The target is the antitoxin from Methanobrevibacter, or possibly one domain of it.

Target sequence: MSFESCLKTLMTTEKPIFYKKGRHGEKIPITNREQAIKKFIACEYGAIYENDAQVEILDYDEIDWLS

Starting nanobody, numbered sequentially along the chain: QVQLQESGGGLVQPGGSLRLSCIASGRLGSLFLLGWFRQVPGKERTFVSGIFVDDDETYYVNSVKGRFTISRDRAKNTVYLQMNSLKPEDTAVYYCAAIDLELAAVYWGQGTQVTVSS

Co-folded model of the target and the binder:
């Protein structure tokens, strides 16, 4: 999934958005769309996972070092 | 819509500096982010630095932190990227970008080439 496609998903989804540090990190809900997008943009090695229920921002790097 | 025009790219030696400029025009009132992305051939565009319009907070990818500085001139609708201590790894096409959350739109400039080589 391209970076722009990931942004479009976050900009348009009606599903709840969560943040995770890696694939096995604790899910942390993000209720503000702008904050979710800021979080994703700040990840150098980030990905988006989507299923029928939710969207997850997967952060594969140390989250706050990039901002 | 939003139009973006970059300038300031070029060829520079390692350790050198360049300053990129991006002039934004059009419907700017609902922009969320103004910033810079870069692209190396065969790879996707990646975030470099941005200014979030609501709070003027600046963000940098870790690989440029301490070397690049983003700023803007609100009166001129222009965003700048001061690039210092340039490395060959910084070689890329640099794109100005604008994100509008209300429209779910990402706008891109045409790109300006930065080449860091001895």
């Amino acid at each position: 999934m391209s970076f722009e496609s990931c942004l479009k998903t976050l900009m348009t989804t009606e599903k709840p958005i969560f943040y995770k540090k890696g694939r096995h990190g604790e899910k942390i809900p993000i209720t503000n769309r702008e904050q979710a997008i800021k979080k994703f943009i700040a990840c150098e090695y980030g990905a988006i996972y989507e299923n029928d229920a939710q969207v997850e921002i997967l952060d594969y790097d140390e989250i706050d070092w990039l901002s | 819509q939003v139009q973006l025009q970059e300038s300031g790219g070029g060829l520079v030696q390692p350790g050198g500096s360049l300053r990129l400029s991006c002039i934004a025009s059009g419907r700017l009132g609902s922009l969320f982010l103004l910033g810079w992305f870069r692209q190396v051939p065969g790879k996707e565009r990646t975030f470099v630095s941005g200014i979030f319009v609501d709070d003027d907070e600046t963000y940098y990818v870790n690989s440029v932190k301490g070397r690049f500085t983003i700023s803007r001139d609100r009166a001129k609708n222009t965003v700048y990227l001061q690039m210092n201590s340039l490395k060959p790894e910084d070689t890329a096409v640099y794109y100005c970008a604008a994100i509008d959350l209300e429209l779910a739109a990402v706008y891109w400039g045409q790109g300006t080439q930065v080449t860091v080589s001895s």

All structures and binding outcomes here come from computational prediction rather than measurement.

The first trial makes D55Y, A104K and V106N in the binder. D55 pairs with target K38, A104 grazes target K8, M11 and T12, and V106 rests on target E4. The combination is likely a setback. Y55 loses the salt bridge, N106 leaves E4, and K104 adds nothing firm. The lost contacts may explain it, and the starting design remains the current lead.

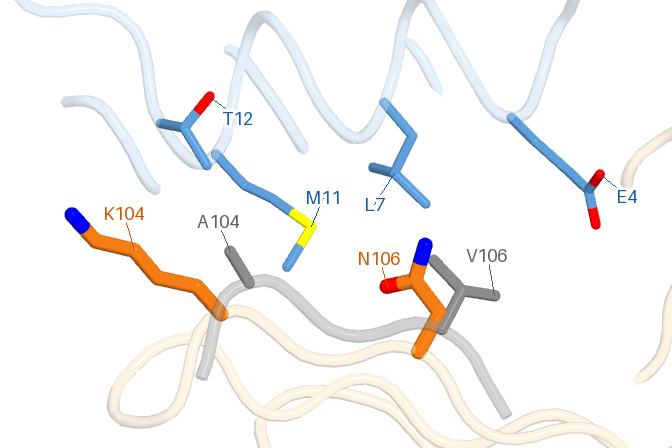
V106N and A104K beside target E4, L7, M11 and T12, with old side chains gray, new ones orange and target residues blue. Here and below, any dashes link polar atoms that lie close in one sampled model; the text goes by what most predictions agree on, which may be fewer bonds.

Next, L101T changes a CDR3 leucine lying against target M11, E34 and I37. The substitution is predicted to be neutral for affinity and is not kept. Threonine holds M11 and hydrogen-bonds to E34, perhaps offsetting the loss of I37.

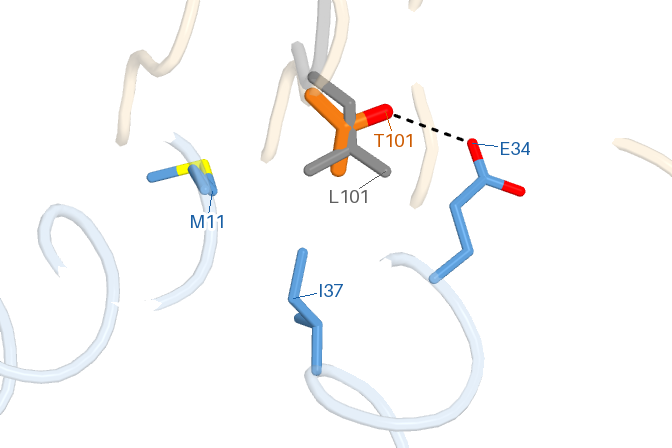
L101T with target M11, E34 and I37.

F32L and A104R alter the CDR1 ring on target E34, I37 and K38, and the lightly engaged alanine. Engineered into the current lead, they preserve predicted binding, and neither is retained. L32 loses K38, while R104 lies along M11 and bonds to the T12 backbone but approaches positive target R33. Gains and costs may cancel.

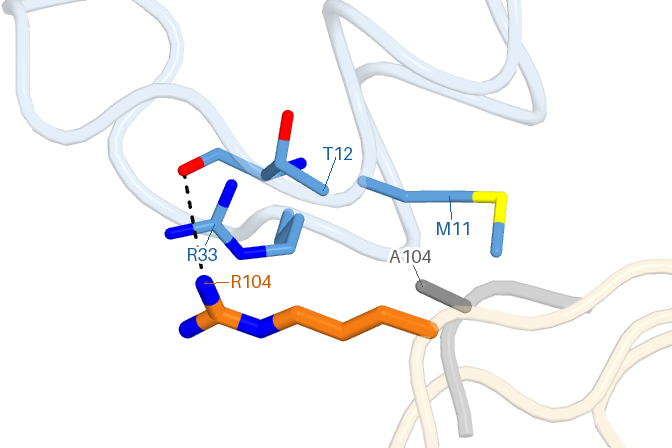
A104R with target M11, T12 and R33.

L33E and A104G replace peripheral residues, L33 only brushing target I41. Where these are made, predicted affinity slips, so both are dropped. The complex cannot be modelled reliably, leaving no contacts to interpret. A new charge in CDR1 or a floppier CDR3 could be responsible.

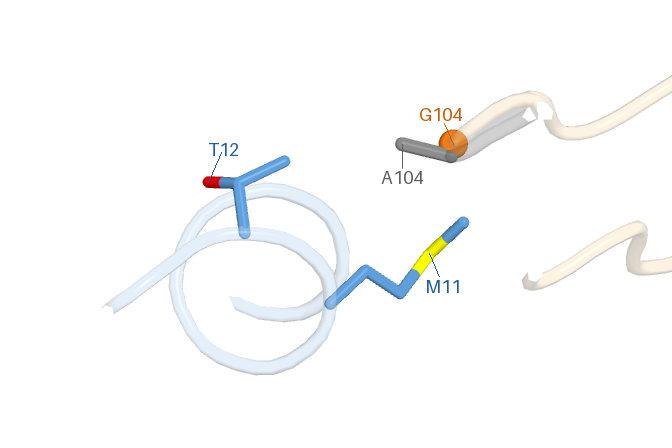
A104G with target M11 and T12.

D54S removes a CDR2 carboxylate close to target E34, and V106I enlarges the valine on target E4. Probably, the pair leaves the binder holding the target more tightly, and this becomes the current lead. S54 has no lasting contact, I106 extends to L7, K8 and M11, and binder I99 now meets M11. Both reduced repulsion and fuller hydrophobic packing could contribute.

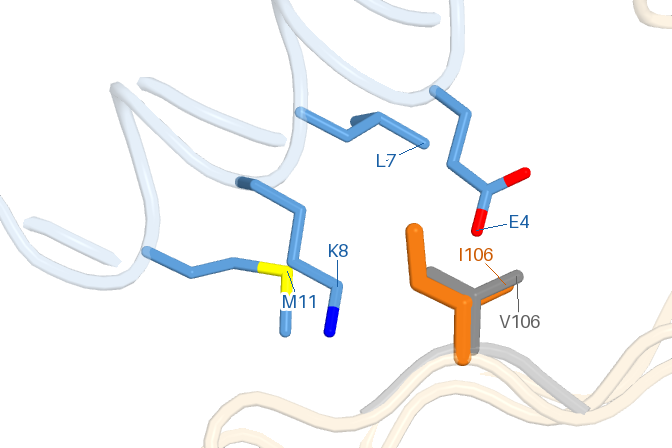
V106I with target E4, L7, K8 and M11.

The next trial combines L33S, near target I41, with L101P, on M11, E34 and I37, and I106V, on E4, L7, K8 and M11. In this binder, they sharply reduce predicted binding and are discarded. No trustworthy arrangement emerges. All remove hydrophobic bulk, and proline may distort CDR3, but their effects cannot be separated.

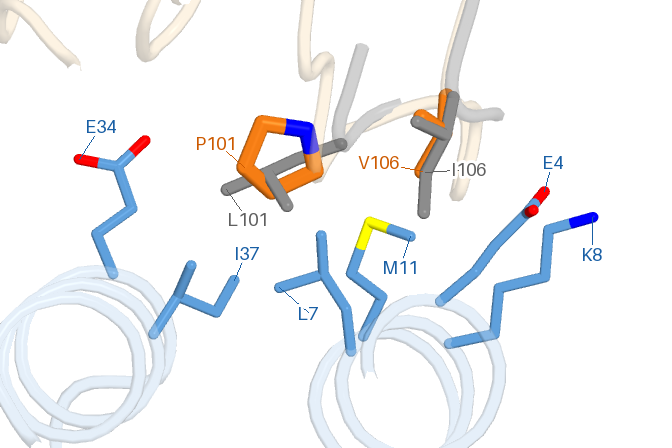
I106V and L101P with target E4, L7, K8, M11, E34 and I37.

A105V enlarges a residue just skimming target K8 and M11. It is likely a wash and is left out. Valine only grazes M11, and binder Y59 gains target I41 while binder A104 loses its backbone hydrogen bond to K8. The added bulk seems to find little to fill.

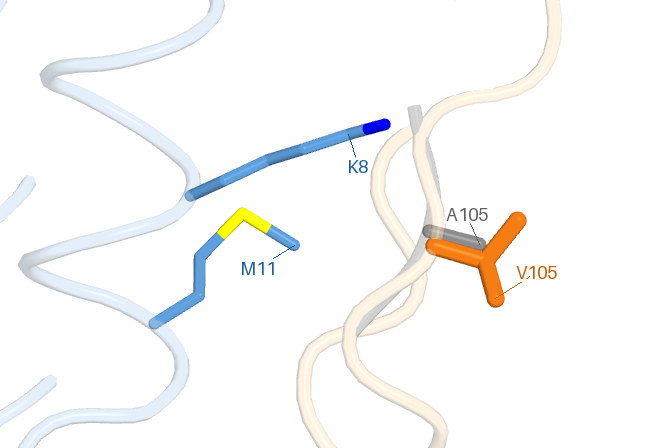
A105V with target K8 and M11.

E57D shortens another acid paired with target K38. The substitution is expected to leave affinity unchanged, so the current lead stays. D57 makes no persistent contact, suggesting that this salt bridge is dispensable here.

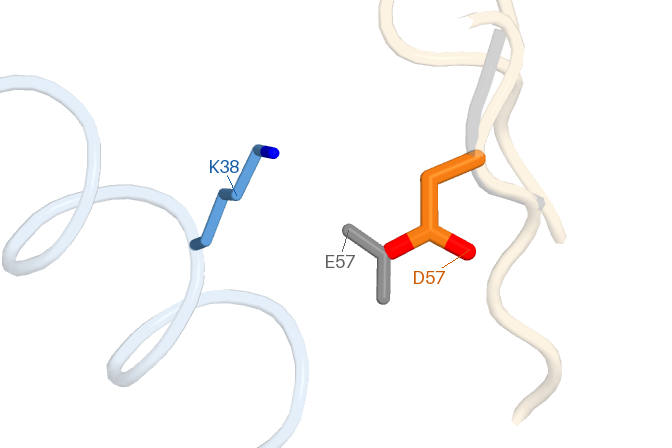
E57D with target K38.

F52L, D55N and I106L change the ring on target K38 and I41, an acid bridging to K38, and the isoleucine spanning E4, L7, K8 and M11. Introduced together, they preserve modelled binding but are not adopted. L52 keeps only K38 and L106 only E4, and the salt bridges from binder positions 55 and 57 vanish. Binder Y59 shifts onto K38, but the contacts do not explain why so much loss is tolerated.

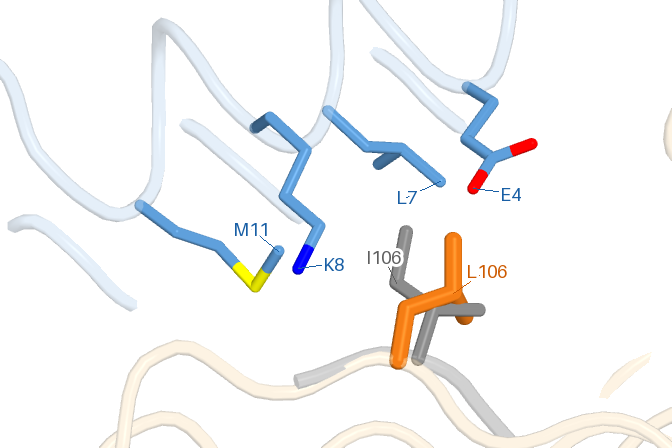
I106L with target E4, L7, K8 and M11.

E57D returns alongside I99L, where the old residues meet target K38 and M11, respectively. With these changes, predicted affinity climbs, and both enter the current lead. D57 now nestles against K38 and keeps the salt bridge, while L99 stays on M11. Binder F32 moves onto M11 and F52 gains E34 and I37, which binder L101 gives up. Since E57D alone was neutral, leucine probably drives this repacking, by itself or with the shorter acid.

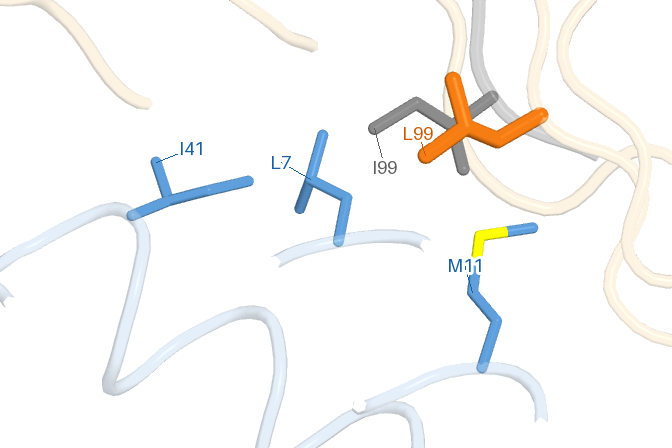
I99L with target L7, M11 and I41.

L101I reshapes the leucine, which now sits on target M11 and R33. Probably, it leaves the binder holding just as tightly, and leucine stays. Isoleucine retains R33 but not M11, so a small aliphatic residue here may contribute little through M11.

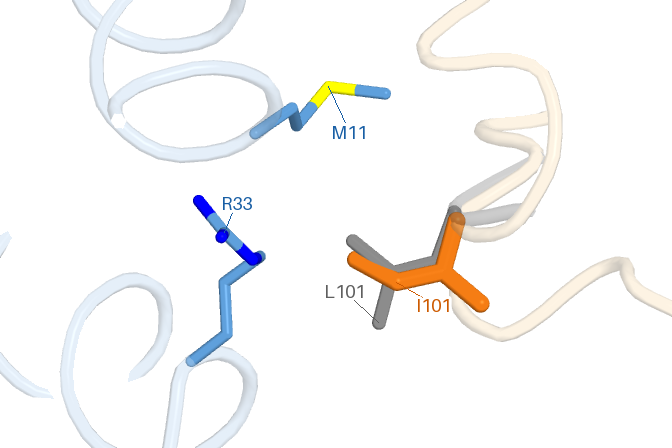
L101I with target M11 and R33.

Three CDR3 changes follow: D100E, L101F and A104K. D100 grazes target M11, L101 contacts M11 and R33, and the A104 backbone bonds to target K8. In this binder, the set boosts predicted binding and becomes the current lead. E100 and F101 make only glancing contacts, whereas K104 keeps the backbone bond, lies on T12 and pairs with target E14. Lysine is a plausible contributor, though it is not isolated and also featured in the first trial's setback.

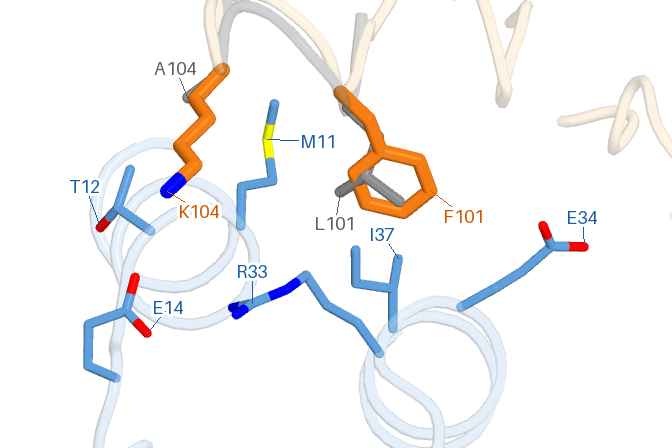
A104K and L101F with target M11, T12, E14, R33, E34 and I37.

F101W enlarges a ring that only brushes target E34. It is likely an improvement and is carried forward. Tryptophan settles against M11, R33 and I37. Its broad indole apparently spans the hydrophobic side chains and the arginine in a way that phenylalanine does not.

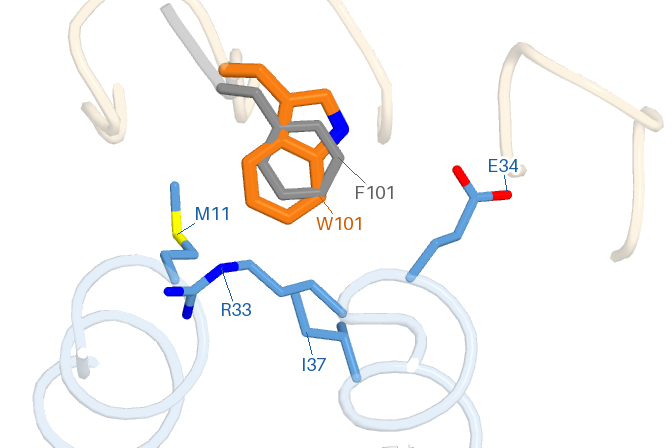
F101W with target M11, R33, E34 and I37.

S54R, E102P and A105V come next. S54 now hydrogen-bonds to target E34, E102 has no regular partner, and A105 skims target M11. The substitutions greatly reduce predicted affinity and are rejected. R54 pairs with E34 but sits near positive K38, P102 and V105 find no partners, and binder W101 loses I37. Repulsion or a proline-distorted loop may outweigh the new salt bridge.

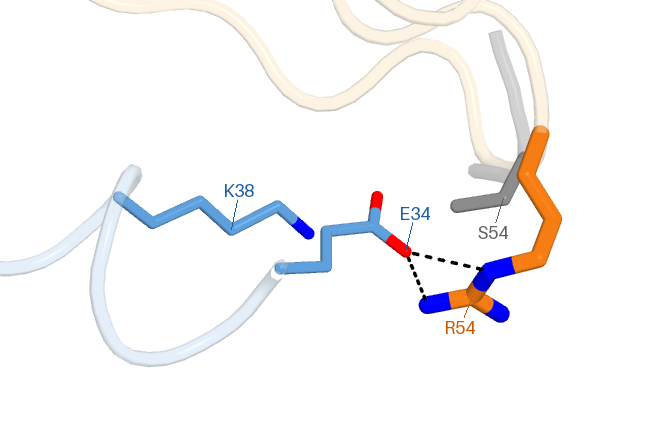
S54R with target E34 and K38.

D55T and L99Y replace the acid that bridges to target K38, close to E34, and the leucine on target M11. Built into the current lead, they are predicted to loosen binding greatly, and neither stays. T55 scarcely reaches K38, and binder D57 stops packing there. Y99 adds target L7 but may be too bulky, a possible explanation given that losing D55 was tolerated earlier.

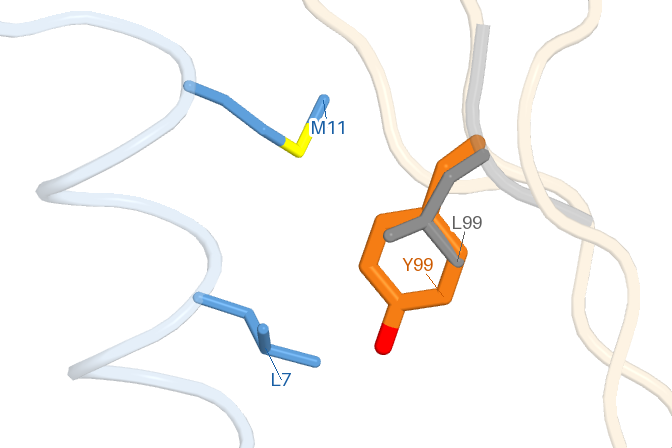
L99Y with target L7 and M11.

Y59F and W101D alter the tyrosine on target K38, I41 and A42 and the tryptophan on M11, R33 and I37. Where these are made, expected affinity falls steeply, so the current lead stands. F59 keeps the same partners, while D101 only grazes R33 and binder D57 loses its packing on K38. Trading the indole for a small charged group beside hydrophobic residues is the likelier cause.

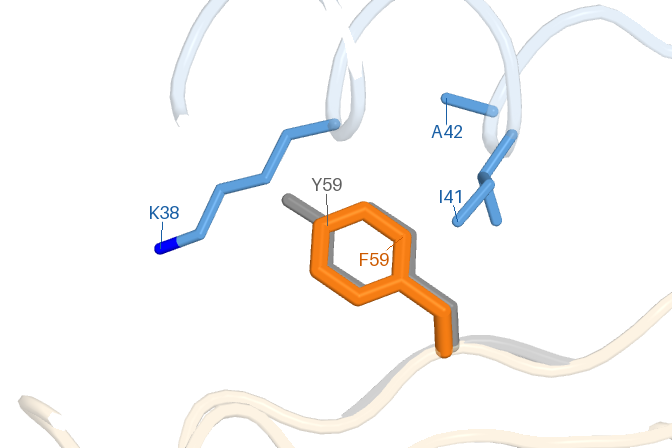
Y59F with target K38, I41 and A42.

F32Y and D55G change the ring on target M11 and I37 and the acid paired with K38. Probably, they leave the binder holding far less tightly, and both are dropped. Y32 keeps its partners, but G55 loses K38, binder D57 packs there no longer, and binder W101 leaves M11 and I37. The new hydroxyl may crowd the tryptophan, or glycine may loosen CDR2.

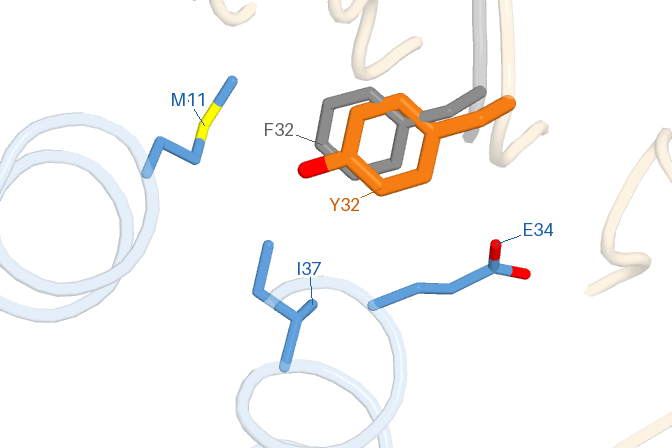
F32Y with target M11, E34 and I37.

The best design overall carries D54S, E57D, I99L, D100E, L101W, A104K and V106I. It is predicted to bind far better than the start, with a confidently modelled interface.

Its sequence: QVQLQESGGGLVQPGGSLRLSCIASGRLGSLFLLGWFRQVPGKERTFVSGIFVSDDDTYYVNSVKGRFTISRDRAKNTVYLQMNSLKPEDTAVYYCAALEWELKAIYWGQGTQVTVSS

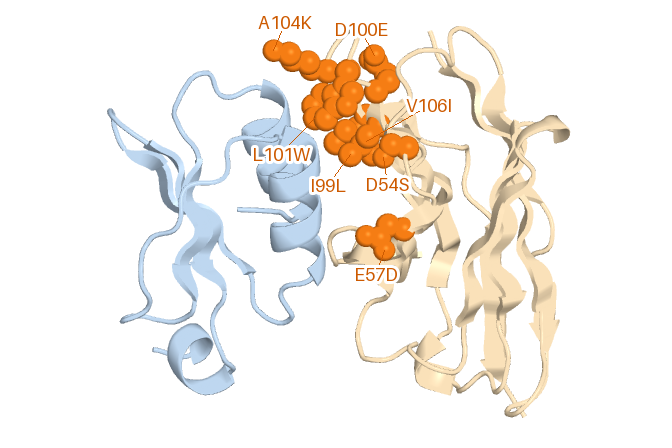
The whole final complex, with the target pale blue, the binder pale orange and side chains that differ from the start as orange spheres.

The predictions favor hydrophobic cover over target M11 and I37, supplied by binder F32, L99, W101 and I106, with the clearest single-change evidence for tryptophan at 101. Binder F52 and Y59 lay aromatic rings on target K38 and I41, while framework F37 and F47 meet target F3 and W108 meets target E4. Around these, the best design uses a small neutral hydrogen-bonding residue at 54 for target E34, aspartates at 55 and 57 for K38, and lysine at 104 along T12, although the K38 salt bridges are not always needed and the lysine's pairing with E14 does not persist.

The predictions argue against a small acid at 101, prolines at 101 or 102, arginine at 54, tyrosine at 32 or 99, and polar replacements for L33 or the hydrophobic residue at 106. Each of these appears only alongside other changes, so they are cautions rather than firm rules.